# A nanobody against a single-stranded DNA-binding protein

The starting design is a nanobody that lays its three binding loops across the strands and neighbouring loops of a single-stranded DNA-binding protein from unclassified Zetaproteobacteria.

Target sequence: MTAGLNQASLSGVLTEVRQRWTPDGSFALIAALSIARPELGAARASNQETQPIPLRAAGKVAEALSRLEGKGVAVRGILRRRYYSRDNTPHWGQVEIWVEECHPIQVQEEEHG

Starting nanobody: QVQLQESGGGLVQAGGSLRLSCTYSGQTSGIILMGWFRQAPGKERETVATIDFVFGTTQYADAVKGRFTISRDNAKDTVYLEMNSLKPEDTAVYYCASVTLLRSGRYKENWGQGTQVTVSS

Predicted structure:
Amino acid sequence: MTAGLNQASLSGVLTEVRQRWTPDGSFALIAALSIARPELGAARASNQETQPIPLRAAGKVAEALSRLEGKGVAVRGILRRRYYSRDNTPHWGQVEIWVEECHPIQVQEEEHG
Amino acid sequence: QVQLQESGGGLVQAGGSLRLSCTYSGQTSGIILMGWFRQAPGKERETVATIDFVFGTTQYADAVKGRFTISRDNAKDTVYLEMNSLKPEDTAVYYCASVTLLRSGRYKENWGQGTQVTVSS
Repeated sequence: MTAGLNQASLSGVLTEVRQRWTPDGSFALIAALSIARPELGAARASNQETQPIPLRAAGKVAEALSRLEGKGVAVRGILRRRYYSRDNTPHWGQVEIWVEECHPIQVQEEEHG
Repeated sequence: QVQLQESGGGLVQAGGSLRLSCTYSGQTSGIILMGWFRQAPGKERETVATIDFVFGTTQYADAVKGRFTISRDNAKDTVYLEMNSLKPEDTAVYYCASVTLLRSGRYKENWGQGTQVTVSS
């Protein structure tokens, strides 16, 4: 059984939502999920405590995500990279999650008052 | 903040069973994960089991697979750890912990006080 060999499940805050209409008229959503960034040692050149994780979706999932910018969201999907040509040279794009399922979740405010 | 209260620890003979409970209260709406962790004297704290609050996915340390079961009862705001076929090496203080999603995308950990489990041979 190979189920689950390419799976990603993350919970974070949805950011940078952009809607795109492809040339064939289909709807796609591009966004980022802001999640905690693990510490990996003592000395660091950067103090970034969160990191944006690229998301991509279509169809009903894209419609659901389009209304959730700024909200807590849990996503489940698969890791994927785009493959494209630039100046006749092939390139792999960034790793992104192709979102298959999403659920809004509540967040706690970071301030006491 | 989230407040966590463990119960159910105690002394048990090898081969026996215990069920630990962790009741969560306070600002619980943002909890995304809960788990059980343990620390034996002179050892580092280790993960025992976790349960995801959105998808229900569970994960277990290799040493407890097949013997321990984590579960959640939403109606009682409680996460359980059923421990069967206990061994002396399971002796430890067991801690409940939660992870809350913050507005920034950061995670906040909350920890219980711990409950002692002692398995005698």

All structures and effects described here are computed, by predicting each complex and assessing its interface, and none is measured. Numbering is sequential along each chain rather than by an antibody scheme.

CDR1 meets Q106 and Q108 in the target's C-terminal tail. CDR2 rests V54 and F55 on the strands around target A74 and H103. CDR3 pairs its backbone with the tail, then continues toward target A36 and E49. Each variant is made from the running best, initially this design, and compared with it.

## CDR3 beside the target's strands

G105S + R106G is predicted to diminish binding. Binder S105 adds hydrogen bonds to target S34, but removing the arginine sacrifices salt bridges to target E49 and E110. The new bonds apparently fall short of replacing that charge pairing.

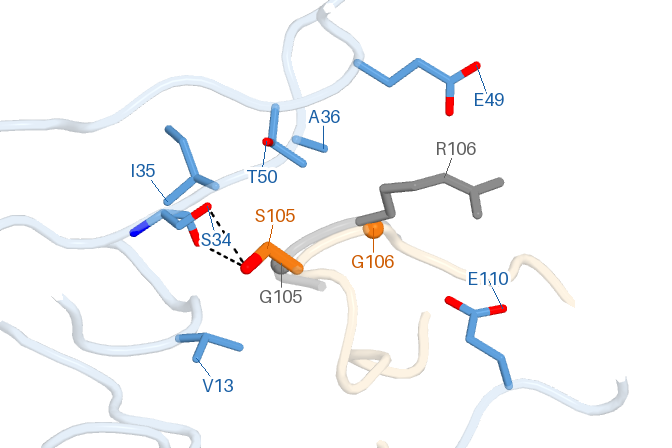
G105S + R106G near target S34, E49 and E110, with old side chains gray, new ones orange and target residues blue. Here and below, any dashes link polar atoms that lie close in one sampled model; only those that persist from model to model count as bonds in the text.

G105S alone leaves predicted binding about the same and is not kept. The serine again bonds to target S34 and preserves the backbone hydrogen bond to target A36. Since serine is tolerated, R106G is the likely cause of the previous loss.

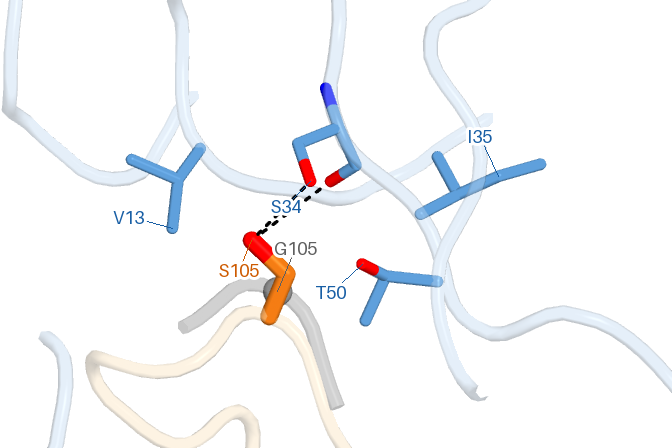
G105S beside target V13, S34, I35 and T50.

F55E + L101Y + G105W is predicted to diminish binding sharply, and the complex has no reliable pose. Binder F55 had covered the strand surface around target A74, while L101 fitted against target G12, I105 and V107. A negative charge near target E101 or crowding from the larger CDR3 rings could be responsible.

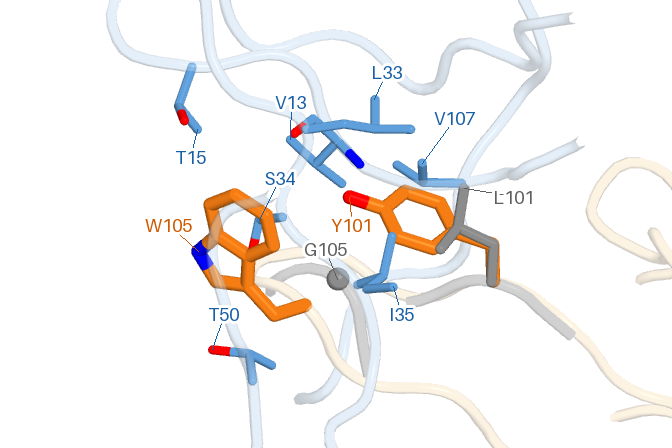
G105W and L101Y, laid onto the earlier design's pose, near target V13, S34, T50 and V107.

## CDR1 and CDR3 along the tail

For G30S + T100S + L101T, predicted binding is greatly diminished, with no dependable placement of the nanobody. Threonine is shorter and more polar than leucine, so it may suit the hydrophobic site by target I105 and V107 poorly. The three substitutions cannot be separated here, however.

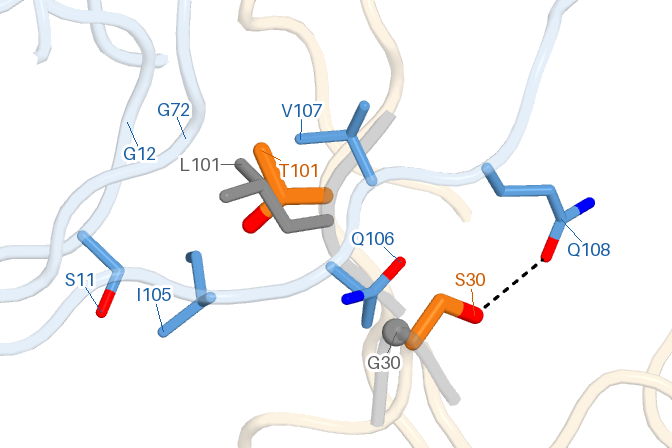
L101T and G30S near target G12, I105, Q106 and V107.

T100V is predicted to boost binding and becomes the running best. Valine leans against target Q108 as threonine did, with a methyl replacing the hydroxyl. The backbones of binder Q27 and S29 now hydrogen-bond to Q108, although Q27's earlier bond and the one from binder R103 to target G70 disappear. The less polar side chain may help the loops settle around the tail.

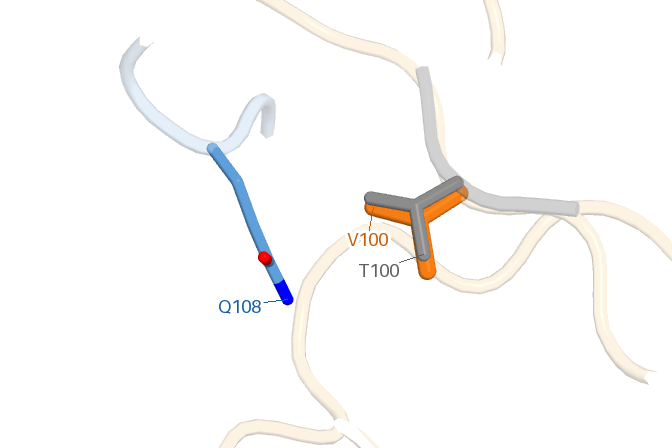
T100V beside target Q108.

S29P + R103N + G105D is expected to diminish binding severely, and no convincing pose emerges. The variant removes the arginine that paired with target E109 and adds an acid near an already acidic surface. Proline may also restrict the CDR1 backbone where it bonded to target Q108.

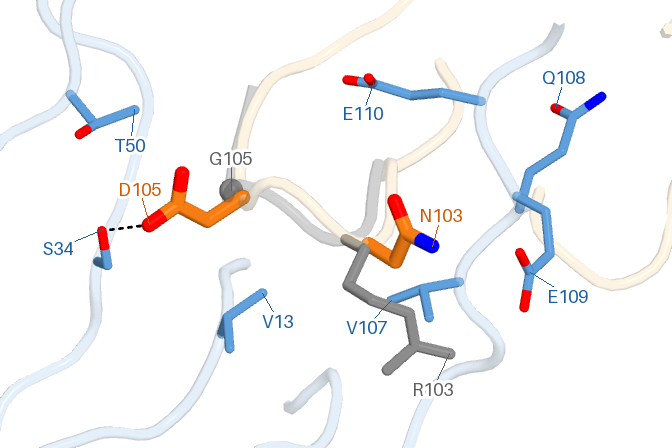
R103N and G105D near target S34, V107, E109 and E110.

With S104N + G105S + Y107R, predicted binding is essentially unchanged, so the running best stays. Binder N104 still hydrogen-bonds to target E110 but lacks the bonds made by S104's backbone, while S105 adds bonds to target S34. Binder R107 stays against target A36 without tyrosine's bond to target S11. Gains and losses may cancel.

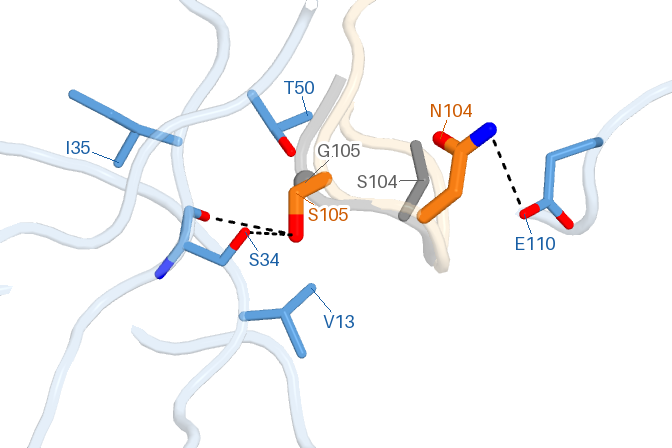
G105S and S104N near target S34, T50 and E110.

S29G + G30S is predicted to boost binding, and both substitutions are carried forward. Binder position 29 gives up most of its contact, but S30 now hydrogen-bonds to the backbone of target Q106 through both its side chain and its backbone. Binder T28 also bonds to Q106, and R103 regains target G70. Moving the flexible glycine one place plausibly lets CDR1 follow the tail more closely.

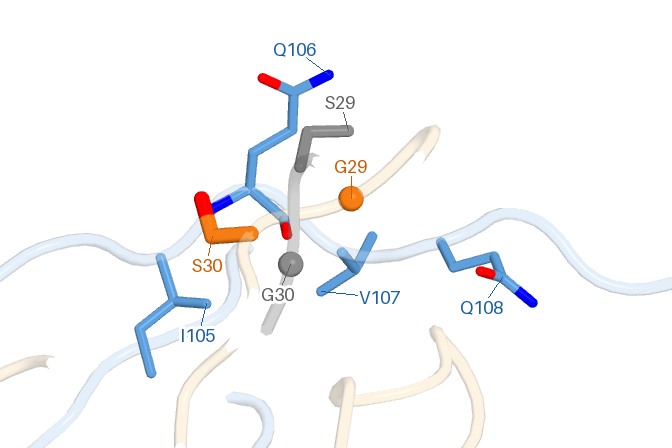
S29G + G30S along target I105, Q106, V107 and Q108.

## The far end of CDR3, with CDR2 nearby

Y107F is predicted to diminish binding. The ring still rests on target A36, but without the hydroxyl it cannot bond to the backbone of target S11. That bond seems useful to an aromatic residue here, though the earlier variant carrying arginine managed without it.

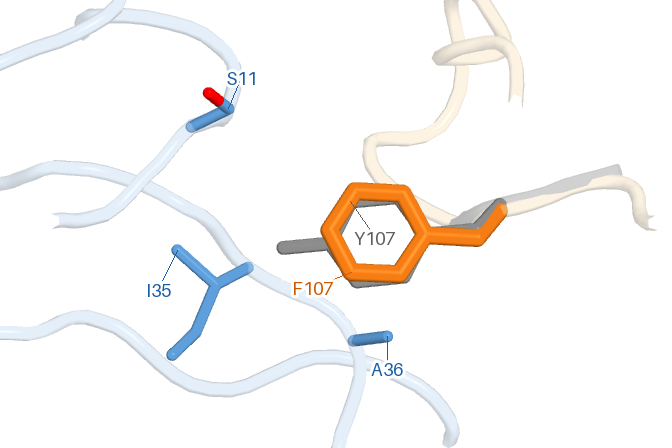
Y107F beside target S11, I35 and A36.

G105K + Y107K is predicted to diminish binding by a wide margin. Binder K105 lies against target V13, S34, I35 and T50 but loses glycine's backbone bond to target A36. Binder K107 finds no lasting partner, and R106 no longer presses against target E49. Fitting a long side chain at 105 may displace this stretch of loop.

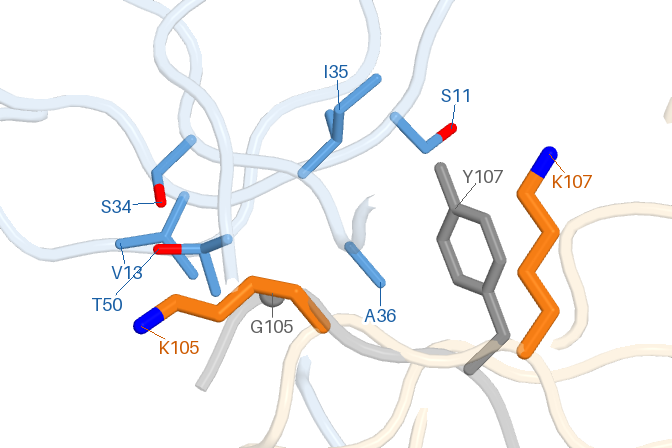
G105K + Y107K near target S11, V13, S34, A36 and T50.

D52N + F53R + Y107K is expected to boost binding and becomes the running best. Binder N52 and R53 only graze target S9 and I105, respectively, while K107 keeps contact with target A36 but loses the bond to S11. In CDR1, backbone pairing with target Q106 shifts from S30 to G29. These contacts do not readily explain the gain, though added positive charge may suit the acidic surroundings.

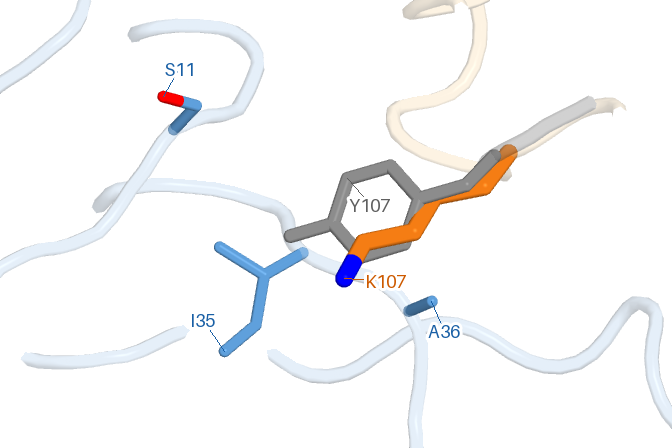
Y107K beside target S11, I35 and A36.

G105K + R106G is predicted to boost binding, and the pair joins the running best. The backbone at binder 105 switches its hydrogen bond from target A36 to target E110, while position 106 surrenders its salt bridge to E110 and its packing against target E49 and T50.

Each substitution appeared earlier in a variant that fared worse. Together they move the glycine along by one place, which may give the loop the freedom to accommodate lysine. The substitutions kept in the meantime could also matter.

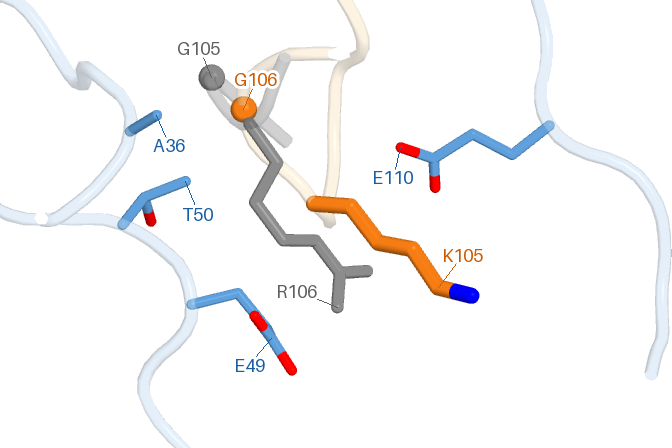
G105K + R106G near target A36, E49, T50 and E110, with the old binder laid onto the new pose.

## The CDR2 patch and the rim

L33T + T57D makes little difference to predicted binding and is left behind. Binder position 33 has no stable contact with the target before or after, while D57 forms a salt bridge with target R76. A charge pair at the rim may only repay the cost of shedding water.

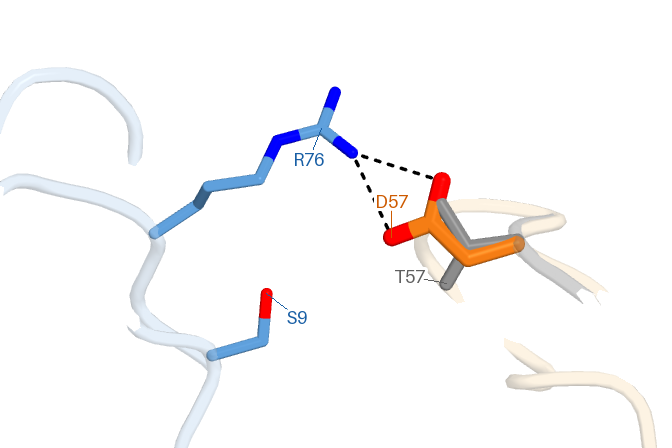
T57D near target S9 and R76.

With F55I + G106L, predicted binding is heavily diminished and the pose becomes uncertain. Branched isoleucine may be unable to match the flat ring that spanned target A74, V75, R76, E101 and H103. Leucine also replaces the newly placed CDR3 glycine, so either substitution could be at fault.

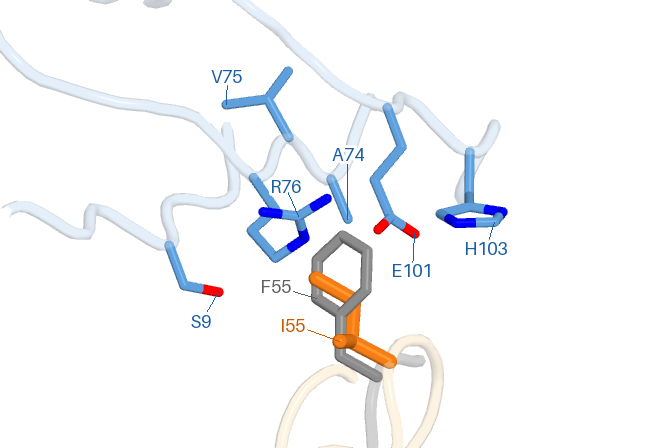
F55I among target A74, V75, R76, E101 and H103.

G56N + K108R leaves predicted binding roughly level and is not adopted. Binder N56 makes no persistent contact, and R108 only brushes target Q108, as lysine did. Binder S30, V100 and R103 gain contacts with Q108, to no clear benefit.

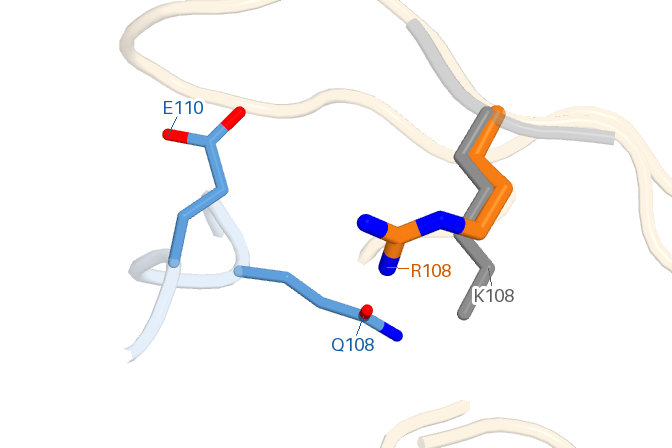
Binder K108R near target Q108 and E110.

## CDR3 at the acidic end of the tail

R103Q is predicted to diminish binding. Glutamine preserves the hydrogen bonds to target G70 and E110 and even adds packing against target V107, so lost contacts do not account for the result. Arginine's charge may matter near target E109 and E110, even without a steady salt bridge.

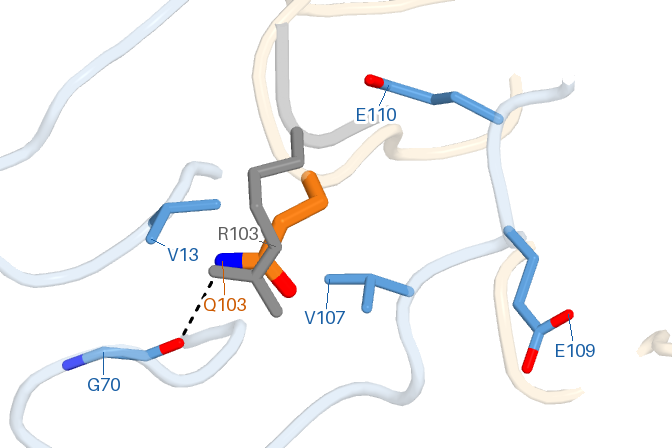
R103Q near target G70, V107, E109 and E110.

F55N + S104R is expected to diminish binding greatly. Binder N55 abandons the patch that phenylalanine covered and only skims target S9. Binder R104 keeps a backbone bond to target E110 but trades serine's side-chain bond for packing. Losing the ring looks like the larger cost, although it is not tested alone.

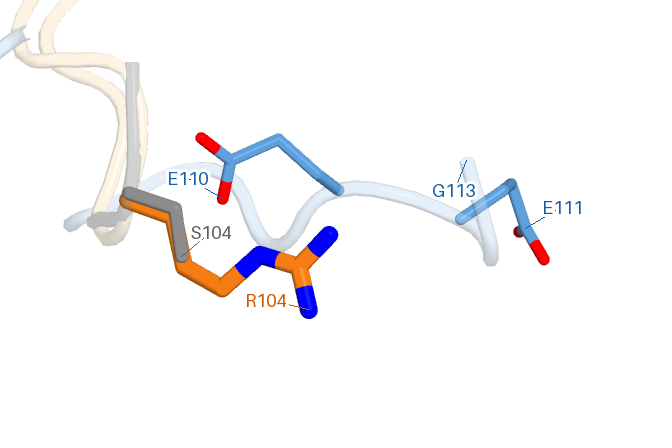
S104R near target E110, E111 and G113.

K105P + K107I is predicted to diminish binding steeply. Proline, which has no backbone NH, touches target E49 and loses the bond to target E110, and binder S104 loses its own backbone bond to E110. Binder I107 still sits on target A36. A distorted loop and the removal of two positive charges are both plausible causes.

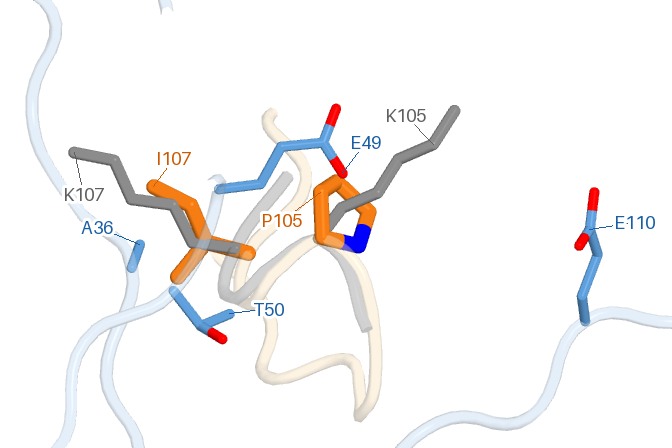
K105P + K107I near target A36, E49, T50 and E110.

## The whole interface

The best design overall carries S29G + G30S + D52N + F53R + T100V + G105K + R106G + Y107K. It is predicted to bind far better than the start, with a confidently modelled interface.

Final nanobody: QVQLQESGGGLVQAGGSLRLSCTYSGQTGSIILMGWFRQAPGKERETVATINRVFGTTQYADAVKGRFTISRDNAKDTVYLEMNSLKPEDTAVYYCASVVLLRSKGKKENWGQGTQVTVSS

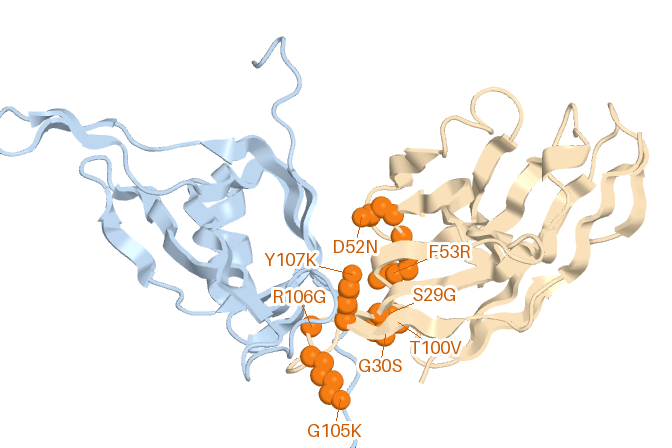
The final complex, with the target pale blue, the binder pale orange and side chains that differ from the start as orange spheres.

The predictions favor a binder with two hydrophobic anchors: an aromatic F55 on the strands around target A74 and H103, and an aliphatic L101 against target G12, I105 and V107. Every variant that replaces either fares much worse, though always alongside other substitutions.

Along the tail, they favor backbone hydrogen bonding, supported by the binder's small G29 and S30 and nonpolar V100. Toward the acidic end, they prefer arginine at binder 103, with a hydrogen-bonding side chain such as serine at 104. Lysine at 105 is favored when paired with glycine at 106, and lysine at 107 in the company of N52 and R53.

They argue against stripping positive charge from CDR3 without replacing it, filling both 105 and 106 with bulky side chains, or introducing proline where the backbone bonds to the target. Extra polar contacts to target S34 or R76 bring no evident gain.